# Tuning a minibinder against a lipoyl-binding protein

The target is a lipoyl-binding domain-containing protein from an Actinomycetes bacterium.

Target sequence: MASLIEHGEDLLVPERMIVAPGVGVFRTIGLNENSKLEAGQTVGMLDGPGTSVPIVSPFSGNLTSIIVEDGERLREGQPVAWLRVN

Starting binder: NSELEEEQLLENLGIIRRMGDAWIKHYRMLAEFGGSKKAAEFAPKLEKLRNETTDLDEFWEAVVAARKAVAQ

Predicted complex (target, then binder):
């Protein structure tokens, strides 16, 4: 956890990368750039054989981009999204 | 036929670029803000391979190796 500076927008913690927790097909839930997220909130779904697993943000913050496309087959650890932690 | 081969190559290169750019950015930030010497070592290695390879599996193996090295 990086230190937080008490000067408005001066954060020591840059963006965090949300990665796929396993193999599967990415399914969008319609989030856009700058969507505000709470810790534990779903950013998309990962569909696999007999499974449908939410990809969750471990942090509160703003979703700055979604790197993957709807229907793209993902590998474990593949970058899904960037999150700016507040 | 060559149109299909070109389309598949472009798709693979697109994945390498998007995935590679994300991991390179991540490691550059870990080096700069987190003080990780391993991240500083591996970011340029991933960048070089991202620029040189057309083999998605080869690139992915390099990412896996970097993740293991940085995690230690």

Every structure and outcome here comes from computational prediction, not from an assay.

## 1. W60->R

In binder helix 3, W60 lies against the target's R75, E76, G77 and Q78. How does the W60->R candidate bind compared with the reference, our best design so far?

It is predicted to bind far more weakly, and no reliable pose emerges. Arginine probably cannot replace the broad ring, and its charge may repel R75.

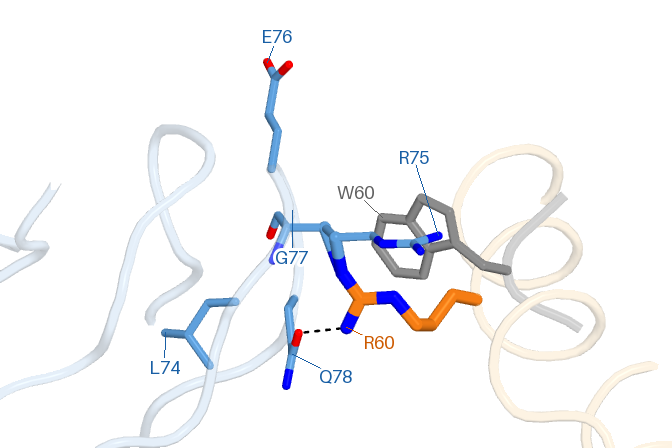
W60->R beside target R75 to Q78, with the old side chain gray, the new one orange and target residues blue. Here and below, any dashes link polar atoms that lie close in one sampled model; the text goes by what most predictions agree on, which may be fewer bonds.

## 2. M29->V + D57->E

M29, in helix 1, touches target P14, E15 and W82, while D57, in helix 3, forms a salt bridge with target R75. Does this candidate outperform the reference?

No, it is predicted to underperform, and its placement is uncertain. Valine may be too short for methionine's patch, but either substitution could be responsible.

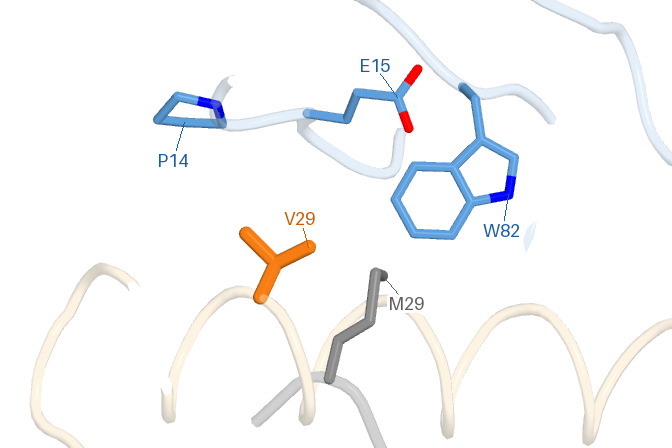
M29->V beside target P14, E15 and W82.

## 3. R18->Y

R18, in helix 1, pairs with the target's E72. How would R18->Y change engagement?

Predicted engagement weakens sharply, leaving no dependable pose. Neutral tyrosine cannot form the salt bridge, which suggests that this charge helps anchor the binder.

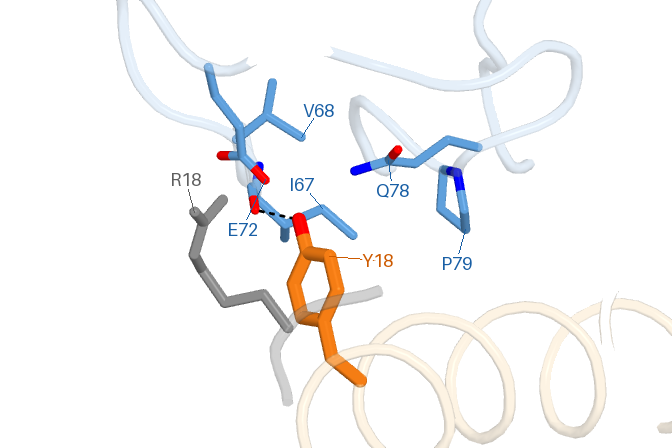
R18->Y near target I67, V68 and E72.

## 4. M19->I + F33->Y

Along helix 1, M19 rests on target P79 and F33 on target P14. How does the candidate compare with the reference?

It is predicted to bind more tightly and becomes the reference. I19 now touches target Q78 as well as P79, and Y33 spans target L12, V13 and P14. Broader packing plausibly helps, though the credit cannot be divided.

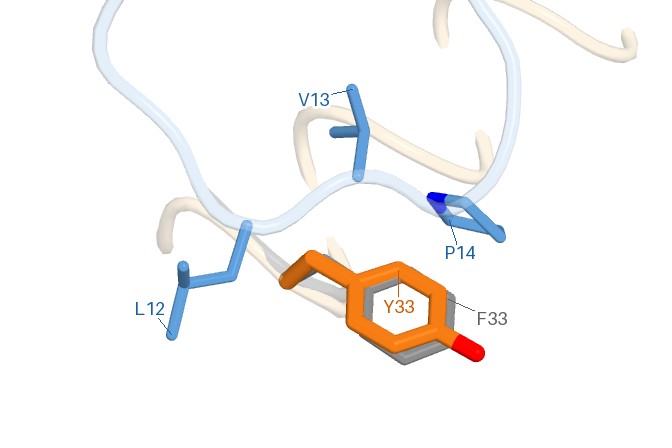
F33->Y beside target L12, V13 and P14, with the old binder laid onto the new pose.

## 5. L56->F

L56, in helix 3, leans on target R75. Does L56->F outperform the reference?

No, they perform alike in the prediction, and leucine stays. The ring also meets only R75, so its extra bulk seems to add little.

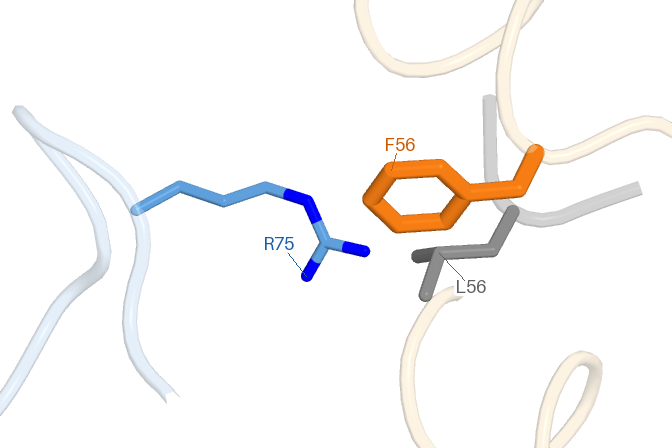
L56->F beside target R75.

## 6. G34->Q

G34, in helix 1, only grazes target L11. What would G34->Q do to engagement?

It strengthens predicted engagement and is carried forward. Q34 packs against target L11 and L12 and hydrogen-bonds to the L12 backbone, while binder Y33 loses touch with L12. A neutral polar side chain may suit this loop by reaching backbone that glycine cannot.

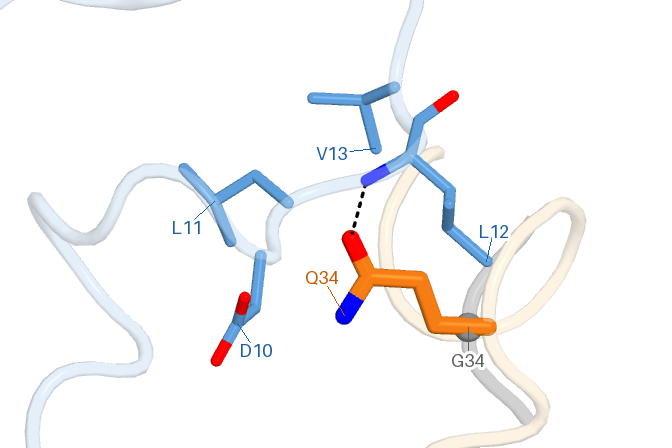
G34->Q beside target D10, L11, L12 and V13.

## 7. W23->Y + V64->D

In the reference, W23 of helix 1 covers target E6, M17, V19 and P79, while V64 of helix 3 has no lasting target contact. How does this candidate bind by comparison?

It is predicted to bind more tightly, so both substitutions are kept. Y23 retains target M17 and P79 and hydrogen-bonds to the G77 backbone, and D64 forms a salt bridge with target R75.

There are apparent costs: binder R67 now sits near the like-charged R75, and Q34 gives up its contacts with target L11 and L12. The new polar bonds may outweigh these, but neither substitution is tested alone.

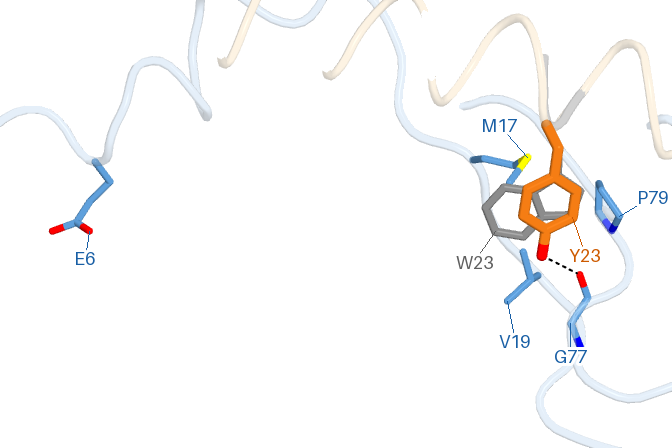
W23->Y among target E6, M17, V19, G77 and P79.

## 8. A22->S + E61->A

A22, in helix 1, sits on target P79; E61, in helix 3, makes no persistent target contact. Does the candidate outperform the reference?

No, their predicted binding is similar, and the reference stands. S22 adds packing and a hydrogen bond with target W82, but binder M29 loses that same tryptophan, so the changes may cancel. A61 stays out of contact.

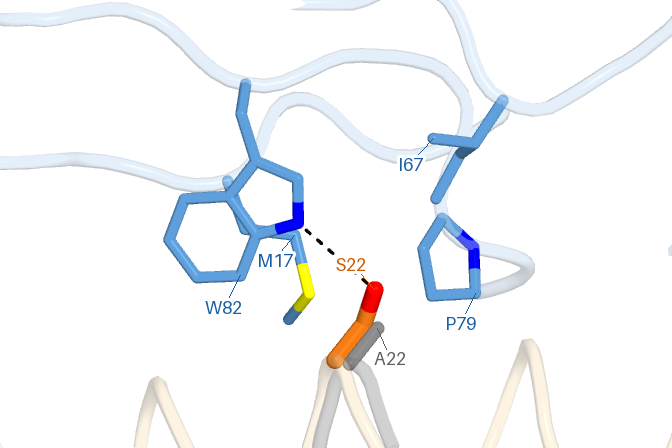
A22->S near target P79 and W82.

## 9. A22->S + F42->Y

The serine substitution at A22, over target P79, now comes with one at F42, a helix 2 residue that does not steadily touch the target. How would engagement change?

Predicted engagement is essentially unchanged, so neither is adopted. S22 again gains target W82 as M29 loses it, and Y42 adds no contact. An extra hydrogen bond need not bring a net gain.

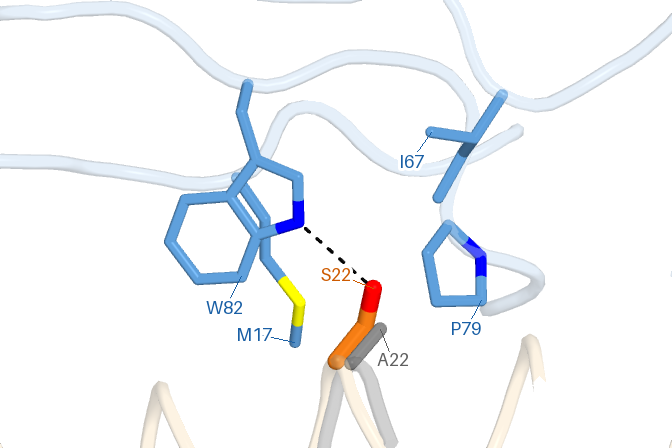
A22->S near target M17, I67, P79 and W82.

## 10. N12->D + A22->S

N12, in helix 1, has no stable target contact, and A22 still rests on target P79. How does this candidate bind relative to the reference?

It is predicted to bind more weakly and is set aside. S22 bonds to target W82 as before. Target R75 switches from binder D64 to D57 and moves clear of binder R67. Since serine was tolerated twice, suspicion falls on D12, but it makes no steady contact that would explain the loss.

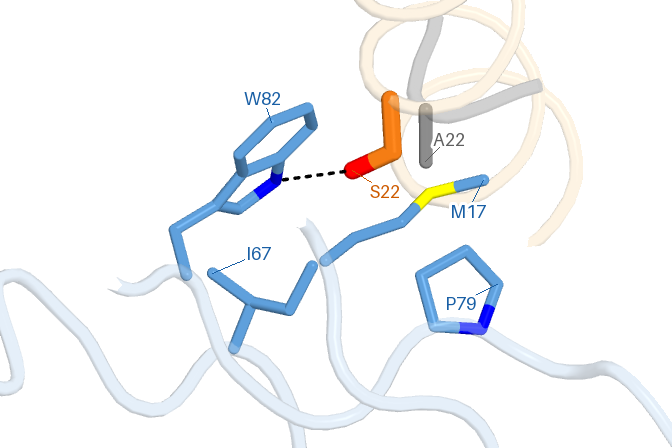
A22->S with target I67, P79 and W82.

## 11. G14->P + M29->L

In helix 1, G14 has no regular target partner, while M29 packs against target P14, E15 and W82. Does this pair outperform the reference?

No, the two designs are expected to perform alike, and the reference remains. The binder's new proline makes no lasting contact, and L29 keeps the target's P14 and E15 but not W82. Leucine apparently covers enough of the patch.

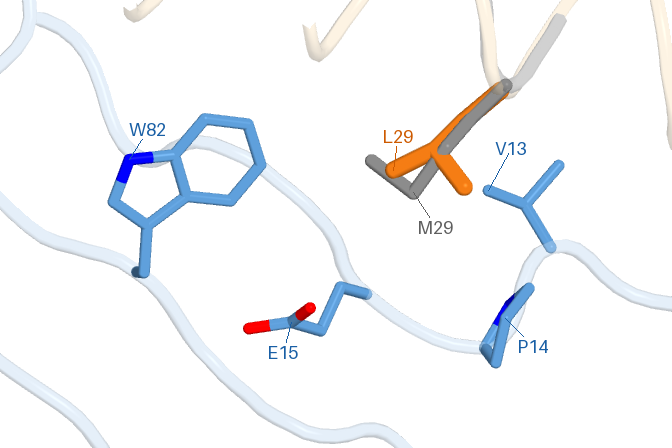
M29->L beside target P14, E15 and W82.

## 12. R18->H + D64->E

In the reference, R18 hydrogen-bonds to the target's I67 backbone and pairs with its E72, while D64 pairs with target R75. How would these substitutions affect engagement?

They greatly weaken it in the prediction and are dropped. H18 keeps the backbone bond and packs against I67, but loses E72. E64 lets go of R75, which turns to binder D57, and binder R67 parts from target R75 and E76.

Losing the positive charge at position 18 fits the earlier tyrosine result, although the helix 3 changes could also matter.

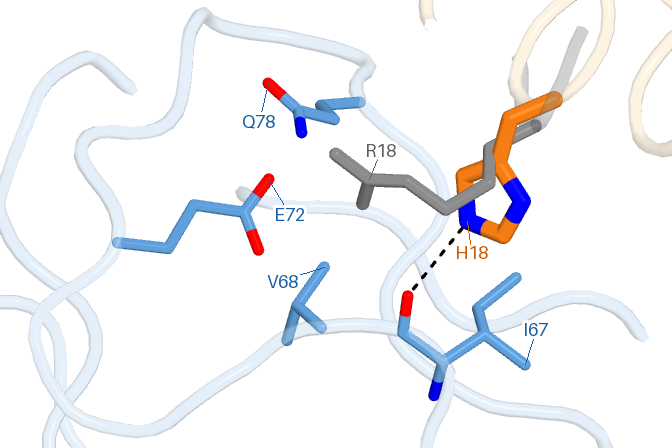
R18->H near target I67, V68 and E72.

## 13. Y33->M + Q34->R

Y33 lies across target L12, V13 and P14, and Q34 now touches V13. How does the candidate bind compared with the reference?

It is predicted to bind more weakly and is not kept. M33 holds no steady contact, R34 approaches the target's positive R16, and binder D64 loses target R75. Lost aromatic packing and charge repulsion are both plausible causes.

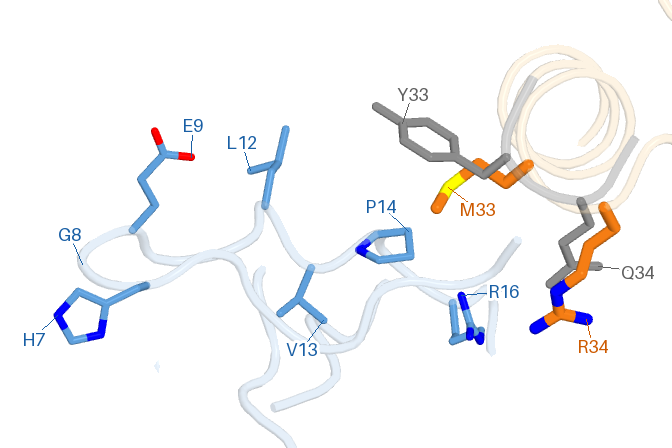
Y33->M + Q34->R near target L12, V13, P14 and R16.

## 14. M29->L

This time M29, which touches target P14, E15 and W82, changes alone. Does M29->L outperform the reference?

No, they are predicted to perform alike, so methionine stays. L29 again holds P14 and E15 without W82, suggesting that this position's contact with the tryptophan is dispensable.

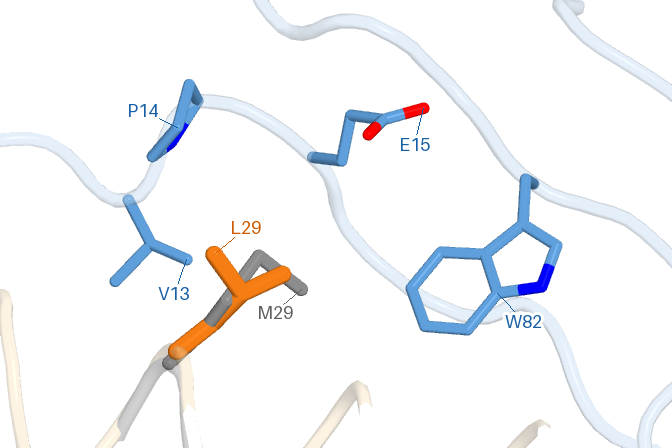
M29->L near target V13, P14, E15 and W82.

## 15. K25->V

K25, in helix 1, forms a salt bridge with target E15 and packs against target W82. How would K25->V change engagement?

Predicted engagement falls steeply, and lysine is retained. V25 still touches W82 but cannot pair with E15. Elsewhere, binder R67 trades target E76 for E6, and binder Q34 meets target L11. The lysine's charge probably helps hold the binder in register.

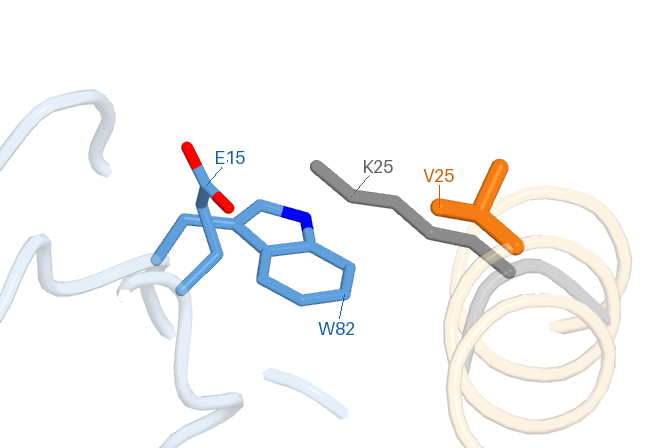
K25->V beside target E15 and W82.

## 16. Y23->D + K25->H

Y23 packs against target M17 and P79 and bonds to the G77 backbone, while K25 holds target E15 and W82. How does this candidate compare with the reference?

It is predicted to bind far more weakly, with no trustworthy pose, and is discarded. Aspartate puts a charge on a hydrophobic patch, and the shorter, mostly neutral histidine is unlikely to preserve the salt bridge. Either could account for the drop.

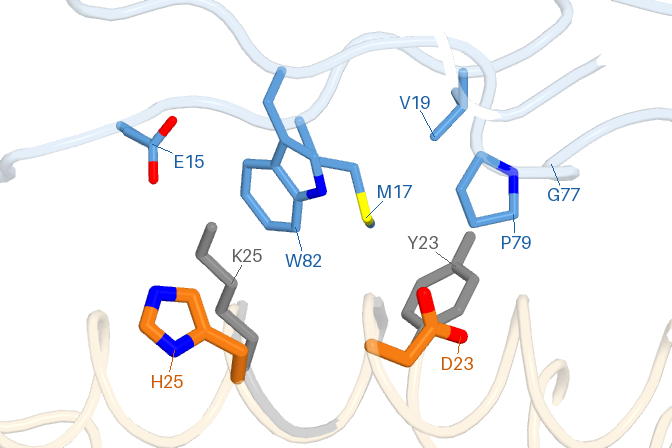
Y23->D + K25->H near target E15, M17, G77, P79 and W82, with the variant laid onto the earlier design's pose.

## 17. A22->M + H26->I

A turn apart on helix 1, A22 touches target P79 and H26 touches target M17. Does the candidate outperform the reference?

No, it is predicted to underperform by a wide margin, and the model cannot place it confidently. Methionine may crowd a spot that accepts alanine and serine, or isoleucine may fit M17 poorly; the pair does not tell us which.

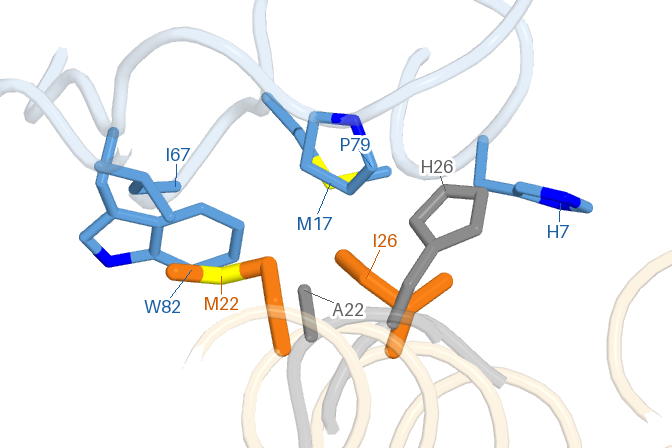
A22->M + H26->I near target M17, P79 and W82.

## What this target wants

The best design is candidate 7, carrying M19->I + W23->Y + F33->Y + G34->Q + V64->D. It has a confidently modelled interface and is predicted to bind far better than the starting binder.

Final binder: NSELEEEQLLENLGIIRRIGDAYIKHYRMLAEYQGSKKAAEFAPKLEKLRNETTDLDEFWEAVDAARKAVAQ

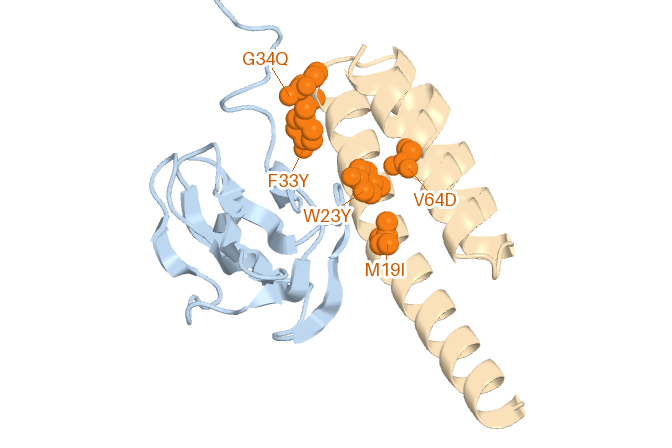
The final complex, with the target pale blue, the binder pale orange and side chains that differ from the start as orange spheres.

The predictions favor long, positive side chains at binder positions 18 and 25, facing target E72 and E15, and a broad aromatic ring at 60 against the target's R75 to Q78 stretch. These have the clearest support, because a single substitution at each sharply reduces predicted binding. Neutral glutamine at 34, beside the target loop around V13, also helps on its own.

Largely from paired substitutions, the predictions favor isoleucine at 19 and a small residue at 22 over target P79, tyrosine at 23 on target M17 and P79, and tyrosine at 33 along target L12 to P14. Methionine or leucine serves at 29. Aspartate at 64 pairs with target R75, while the original H26 and R67 meet target M17 and E76.

The predictions argue against removing either positive anchor or putting arginine at 60. More tentatively, they disfavor bulk at 22, acid at 12 or 23, valine at 29 and positive charge at 34 near the target's R16.